Shaping a minibinder against a phosphoribosyltransferase

The starting design was a helical minibinder of 72 residues, modelled against a phosphoribosyltransferase from Algoriphagus. All the structures and outcomes here were computed, with predicted complexes judged at their interfaces, and nothing was measured.

The target sequence was: MFKDRKDAGKKLGEALMVYKEEHPLIVGIPRGGMETAFYVAQKLEAEMVPVISRKLGYPFNPEFAMGAVAEDGSLYMSSIASARVNESQIQEILESEKHEIRRRIELLRKGKPLPPMKGRTVIVIDDGIATGATLFATLKLCKKLKPAKLIVAAPIGAPDTILQLEELADKIVVLETPADFYAVSQGYEFFKNLSDEEAMEFIKQYEKDLKHIH

The binder began as: MSKREKFGKLFRRAMRDKELKFGFNLLTEEEQEKFVAYAFRNFESYKKEHPNFSPLAIMKQLLDQFVKEESQ

The predicted pose of the binder on its target:
């Protein structure tokens, strides 16, 4: 049981210290993953960047996720959604998401492109692994950028999703893998939704810390 | 309780999960009947291979695998 994302992020950072000397790039998945990623990056004294990925809801039942899209257009679709949602419906949804993705890149990254990943150790952080849709999309993006090593890390995760992630990542570091997984929040004493402002504040604090390092 | 009756109870319990239920309802009636039979045949062997998975997690994986096989 973690107290909150700060506690979990610090503990996750400790577990990732073996990678410190590889000078990893820490990728946070907004919004909740940004707090966890910040404490990992702080512990490892590592570069951090948000990567924008968005869940895709079914056209007629948007509360149910059919997949996710990353900022470069990398697409993850569940098997059922792939079989039931035709390509034109997918393209319409992807078009509607382009504006929001651009908006979030402006908001969280000031419009800047992703740093180079080629040949680097890249560690993708989320606050927990449930269905993994945005994580799958983010990993597909990162793989295209040809890192030397692609690692997924989270404080808690569903065992079945972790097994699926092994097909995309070189290494998976998850602190808690309860057999009876029902929600990410089950691993936390205090777990509230992170606002855009809260996510931005972690990025601002990271940027402030980076300036003082130089 | 028979093996089939035990599975039926387990299946109904798994269908309380909103995401699994929604995915199941996207299948046609014929596909739903095939899936129930598929899941009954494969549940125990899948559980043996993944003893740390909950019944809900196994059922979600079986639905995913069923859809992949129906697409071939």
């Amino acid at each position: 049981m973690f107290k909150d994302r700060k506690d979990a992020g610090k503990k996750l950072g400790e577990a990732l210290m073996v990678y410190k000397e590889e000078h990893p790039l820490i990728v946070g998945i907004p919004r909740g993953g940004m707090e966890t990623a910040f404490y990992v990056a702080q512990k490892l004294e590592a570069e951090m960047v948000p990567v924008i990925s968005r869940k895709l809801g079914y056209p007629f039942n948007p509360e149910f996720a059919m997949g996710a899209v990353a900022e470069d257009g990398s697409l993850y679709m569940s098997s059922i959604a792939s079989a039931r949602v035709n390509e034109s419906q997918i393209q319409e949804i992807l078009e509607s998401e382009k504006h929001e993705i651009r908006r979030r890149i402006e908001l969280l990254r000031k419009g800047k492109p992703l740093p180079p990943m080629k040949g680097r150790t890249v560690i993708v952080i989320d606050d927990g692994i449930a269905t993994g849709a945005t994580l799958f999309a983010t990993l597909k993006l990162c793989k295209k950028l040809k890192p030397a090593k692609l690692i997924v890390a989270a404080p808690i995760g569903a065992p079945d999703t972790i097994l699926q992630l092994e097909e995309l990542a070189d290494k998976i570091v998850v602190l808690e893998t309860p057999a009876d997984f029902y929600a990410v929040s089950q691993g936390y004493e205090f777990f509230k939704n992170l606002s855009d402002e809260e996510a931005m504040e972690f990025i601002k604090q990271y940027e402030k810390d980076l300036k003082h390092i130089h | 309780m028979s093996k089939r009756e035990k599975f039926g109870k387990l299946f109904r319990r798994a269908m309380r999960d909103k995401e699994l239920k929604f995915g199941f309802n996207l299948l046609t009636e014929e596909e739903q009947e095939k899936f129930v039979a598929y899941a009954f045949r494969n549940f125990e062997s899948y559980k043996k291979e993944h003893p740390n998975f909950s019944p809900l997690a196994i059922m979600k994986q079986l639905l995913d695998q069923f859809v992949k096989e129906e697409s071939q």

On the binder's second helix, Glu19, Phe22 and Leu26 lay against a target loop bearing Tyr58, Asn61 and Phe64. Glu31, on the third helix, formed a salt bridge with target Arg84. The fourth helix and the loop before it reached from the target's Ser79 and Ile80 to its Pro159, Asp160, Leu163 and Gln164. Each variant was made from the best design so far, which we will call the reference.

We began with p.Lys60Arg, on the fourth helix, where lysine had no steady contact with the target. The variant was predicted to associate more readily than the starting design and became the reference. Arginine only grazed target Asp160, but its longer reach may have brought positive charge closer to that carboxylate.

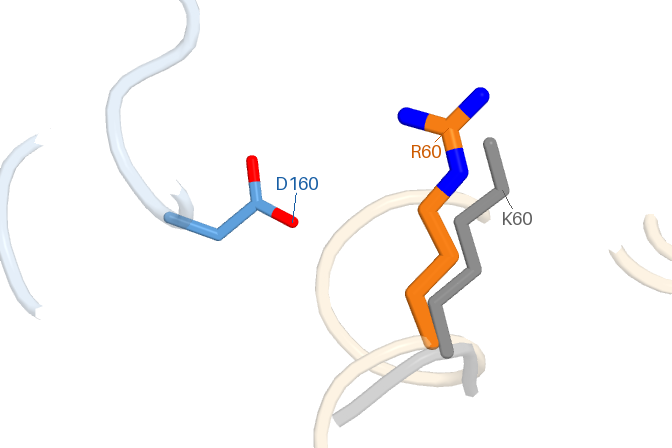
Here p.Lys60Arg is shown near target Asp160, with the old side chain gray, the new one orange and target residues blue. Throughout, dashed lines are the polar contacts of just the one model drawn; a bond that most other predictions lack is treated as absent in the text.

Next came p.Phe22Tyr with p.Ala57Ser. Phe22 had packed against target Tyr58, Asn61 and Phe64, and Ala57, on the fourth helix, against Asp160. Interaction was predicted to be disfavoured, so the pair was dropped. Tyrosine gained a hydrogen bond to Asn61 and serine one to Asp160, while binder Leu26 traded its backbone hydrogen bond to Arg84 for packing. The added bonds brought no net benefit, and neither mutation could be blamed individually.

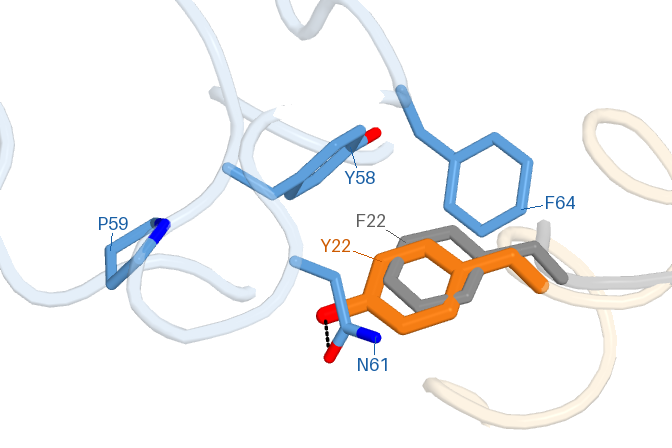
The p.Phe22Tyr site is drawn with target Tyr58, Pro59, Asn61 and Phe64.

With p.Phe22His, the same phenyl ring gave way to an imidazole. From what the model said, this likely diminished binding. Histidine kept all three partners and hydrogen-bonded to Asn61, while binder Gln61 lost a hydrogen bond to target Asp160. A smaller, more polar ring probably suited the aromatic neighbours less well.

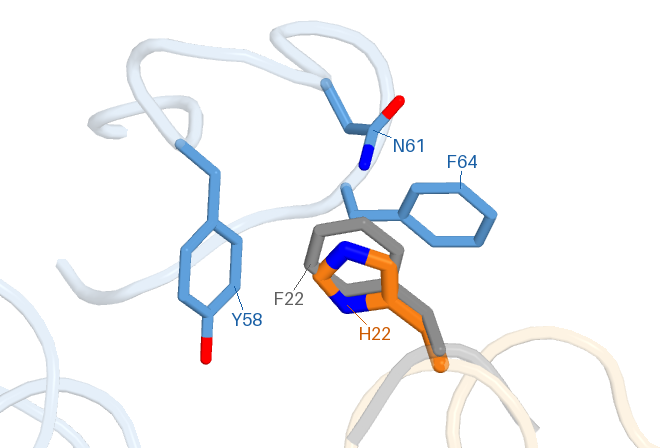
This view shows p.Phe22His among target Tyr58, Asn61 and Phe64.

Near the end of the fourth helix, p.Ser71Asn replaced a serine that just brushed target Ala83. The variant was expected to associate about as readily as the reference and was not kept. Asparagine was equally peripheral, and binder Lys68 lost its packing on target Ser79 at little apparent cost.

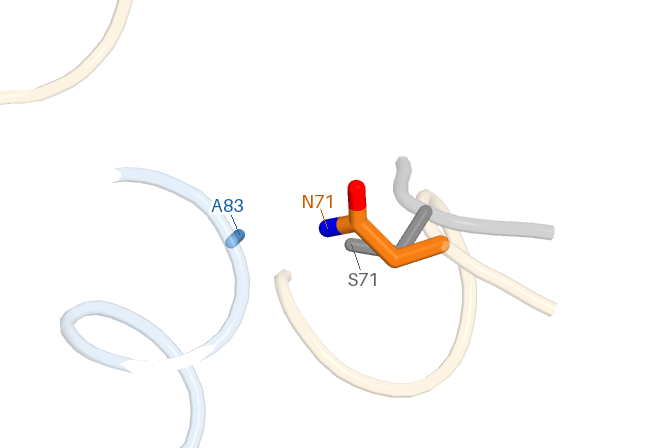
Here p.Ser71Asn appears beside target Ala83.

We then had p.Asn52Asp with p.Leu56Val. Asn52, in the binder's loop, lightly touched target Pro159 and Ala179, and Leu56, on the fourth helix, had no stable partner. Predicted interaction was disfavoured. The contacts were unchanged and offered no explanation, although valine is generally less comfortable in a helix than leucine.

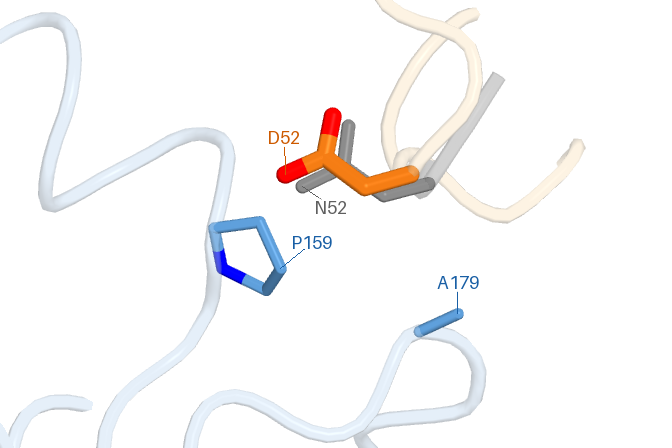
The p.Asn52Asp site is shown with target Pro159 and Ala179.

In p.Phe22Val, a short, branched side chain replaced the ring that lay against Tyr58, Asn61 and Phe64. According to the model, this likely diminished binding severely. No reliable placement of the binder emerged, suggesting that valine was too small to support this part of the interface.

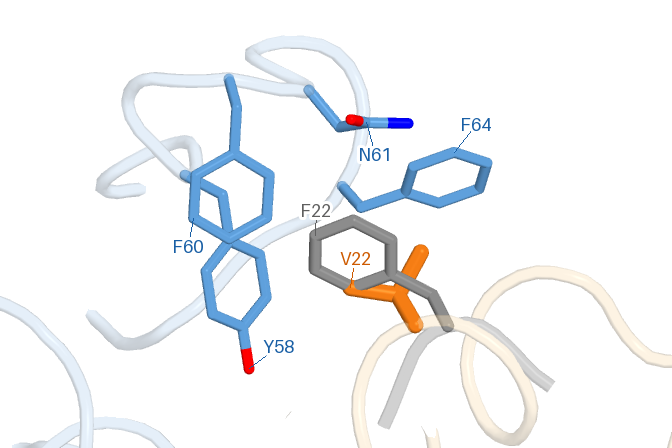
This close-up shows p.Phe22Val with target Tyr58, Phe60, Asn61 and Phe64.

At the same position, p.Phe22Met offered those three target residues a flexible hydrophobic chain. The variant was predicted to associate less readily than the reference. Methionine reached all three, but the binder lost the Gln61 hydrogen bond to Asp160 and the Lys68 contact with Ser79. Hydrophobicity alone seemed no substitute for a broad, flat ring.

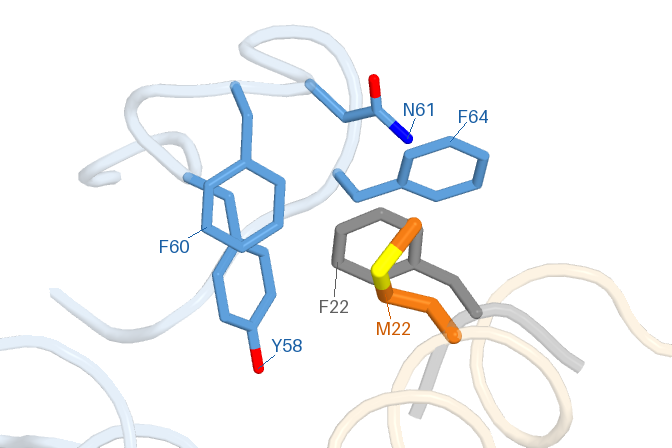
Here p.Phe22Met is drawn alongside target Tyr58, Phe60, Asn61 and Phe64.

Another variant combined p.Phe22Tyr, at that aromatic patch, with p.Ser54Gly, at a loop residue hydrogen-bonded backbone to backbone with target Ala179. Interaction was favoured in the prediction, and both mutations entered the reference. Tyrosine kept the ring packing and bonded to Asn61, while glycine preserved the backbone bond and perhaps eased the turn. Since tyrosine had also appeared in a losing pair, it could not take the credit alone. The Gln61 bond to Asp160 vanished here too, so its loss was a poor explanation for earlier setbacks.

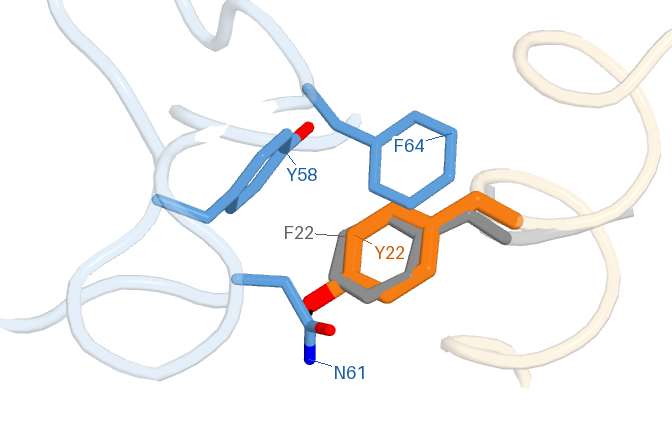
The p.Phe22Tyr mutation is seen against target Tyr58, Asn61 and Phe64.

Then came p.Ala57Ile with p.Ser71Thr, where alanine had rested on target Asp160 and serine had skimmed Ala83. The model suggested that the pair likely diminished binding. Isoleucine added contact with Pro159, threonine stayed marginal, and binder Gln61 regained its bond to Asp160. Hydrophobic bulk beside a carboxylate may have been costly, though the two effects were not separated.

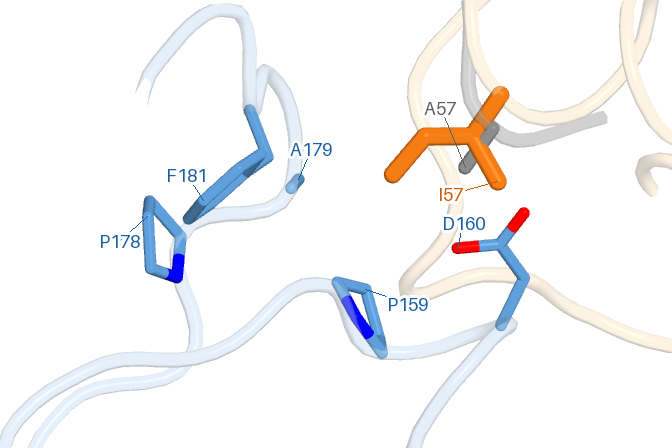
This view places p.Ala57Ile among target Pro159, Asp160, Pro178, Ala179 and Phe181.

On the second helix, p.Glu19Met replaced a glutamate that packed against target Phe64. This variant was computed to associate more readily and became the reference. Methionine touched both Phe64 and Ala65, and binder Arg60 gained a hydrogen bond to the backbone of target Phe181. An uncharged chain plausibly matched that nonpolar surface better than an acid did.

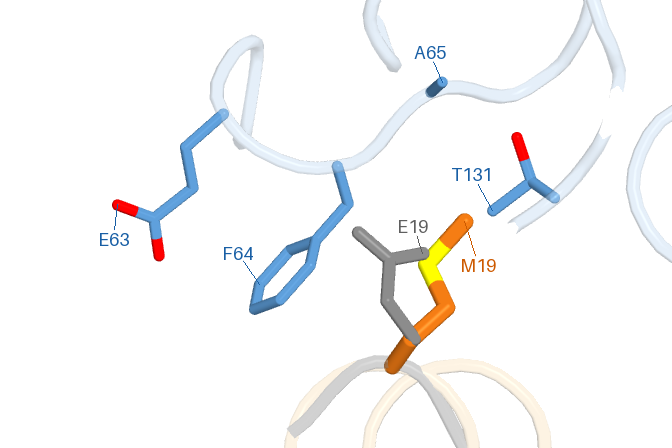
Here p.Glu19Met is shown with target Glu63, Phe64, Ala65 and Thr131.

One turn along, p.Gly23Trp put a large ring where glycine had scarcely reached target Ile80. The modelled interaction was disfavoured. Tryptophan did pack against Tyr58 and Ile80, so the contacts alone did not explain the result. Its rigid bulk may have been awkward to accommodate.

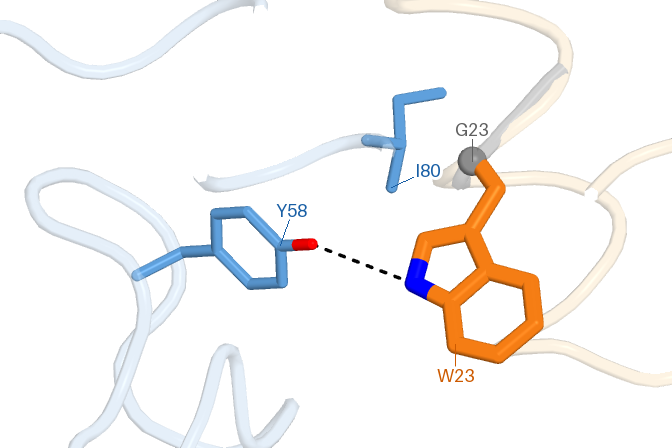
The p.Gly23Trp site appears with target Tyr58 and Ile80.

Back in the binder's loop, p.Asn52Arg replaced the asparagine at the fringe of target Pro159 and Ala179. By the model's account, it likely diminished binding. Arginine added only a glancing contact with Thr177. Both charged replacements here had now appeared in poorer variants, without an evident cause in the contacts.

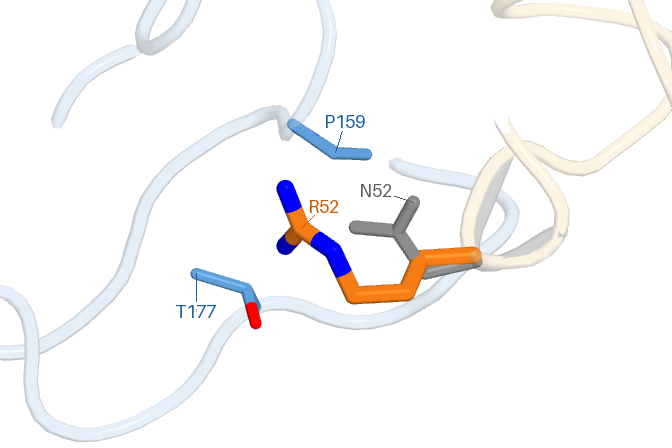
This close-up shows p.Asn52Arg near target Pro159 and Thr177.

We next saw p.Gly23Glu with p.Pro55Ala. Glycine had only slight contact with target Ile80, as did proline, at the start of the fourth helix, with Asp180. The variant was predicted to associate more readily, and both mutations were carried forward. Glutamate packed against Tyr58 and Ile80 and hydrogen-bonded to Tyr58, alanine remained peripheral, and binder Met19 reached target Thr131. Meanwhile, the hydrogen bonds from binder Tyr22 to Asn61, Leu26 to Arg84 and Arg60 to Phe181 disappeared. A flexible chain with a polar tip may have fitted where tryptophan had not, but alanine's share was unknown.

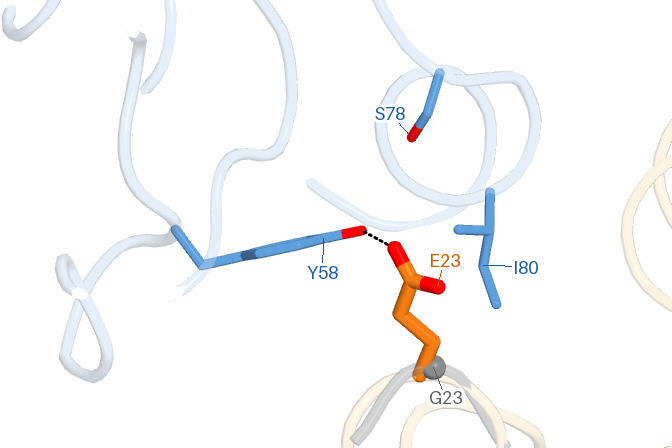
Here p.Gly23Glu is drawn with target Tyr58, Ser78 and Ile80.

The pairing of p.Arg4Lys with p.Ala57Ser changed a first-helix arginine with no lasting target contact and the alanine against Asp160. Predicted interaction was essentially unaffected, and the reference stood. Lysine likewise found no partner, while serine hydrogen-bonded to Asp160 without evident benefit.

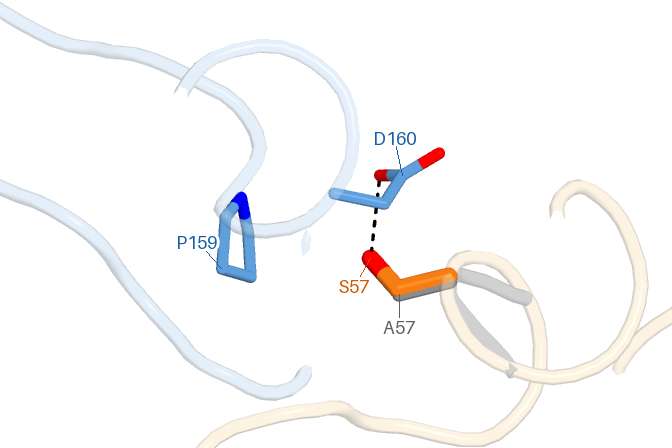
The p.Ala57Ser site is shown beside target Pro159 and Asp160.

In p.Leu26Asp with p.Arg60Ile, the leucine had packed against target Tyr58, Ile80 and Arg84, and the arginine had by now formed a salt bridge with Asp160. From what the model said, the pair likely diminished binding drastically. It yielded no trustworthy bound arrangement. Putting charge on a hydrophobic patch or removing an ion pair could each have been responsible.

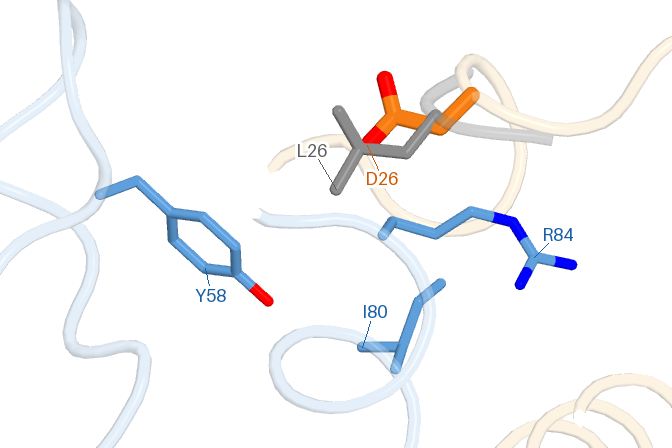
This view shows p.Leu26Asp laid onto the earlier design's pose, with target Tyr58, Ile80 and Arg84.

On its own, p.Ala57Ser again replaced the alanine resting on target Asp160. The variant was expected to associate about as readily as the reference and was not adopted. Serine made its hydrogen bond, which perhaps only repaid the cost of displacing water from the two groups.

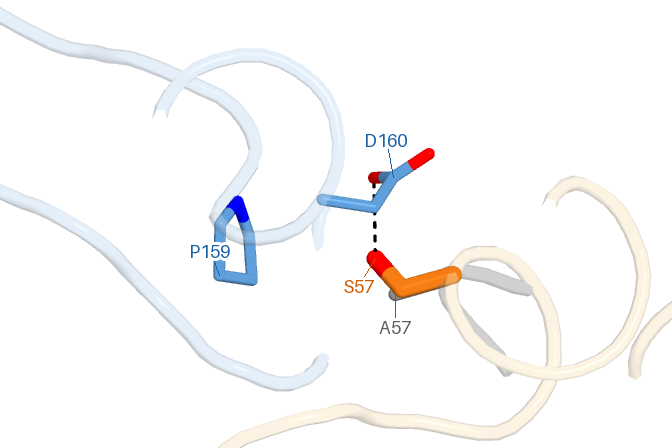
Here p.Ala57Ser appears with target Pro159 and Asp160.

The best design overall therefore carried p.Glu19Met, p.Phe22Tyr, p.Gly23Glu, p.Ser54Gly, p.Pro55Ala and p.Lys60Arg. It was predicted to bind far better than the start, with a confidently modelled interface.

Its sequence was: MSKREKFGKLFRRAMRDKMLKYEFNLLTEEEQEKFVAYAFRNFESYKKEHPNFGALAIMRQLLDQFVKEESQ

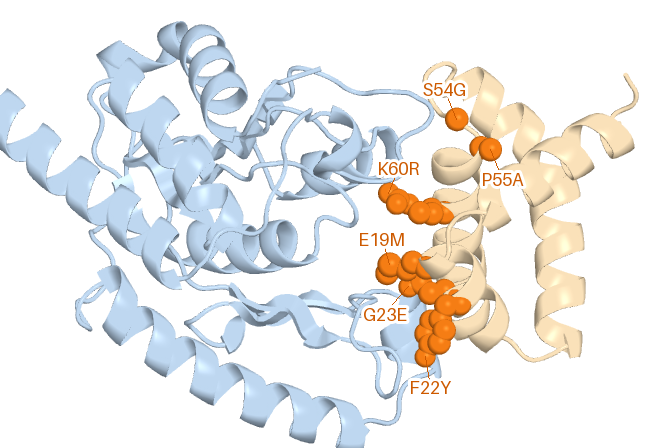
The whole final complex is shown with the target pale blue, the binder pale orange and side chains that differ from the start as orange spheres.

So what did this target want? Along the binder's second helix, the predictions favoured methionine at 19 against target Phe64, and phenylalanine or tyrosine at 22 against Tyr58, Asn61 and Phe64. The best design also covered Tyr58 and Ile80 with glutamate at 23 and leucine at 26. Facing target Asp160, the predictions favoured arginine at 60 and a small residue at 57, with glycine at 54 preserving the backbone bond to Ala179.

Supporting contacts, never themselves mutated, joined binder Glu31 to target Arg84, Phe53 to Pro159 and Leu163, Gln61 to Gln164, Asp64 to Ser79, and Leu63 and Val67 to Ile80. The predictions argued against smaller or nonaromatic residues at 22, tryptophan at 23, arginine at 52, and giving up Leu26 and Arg60 together. Throughout, they seemed to reward a side chain's fit to its surroundings more consistently than an extra hydrogen bond.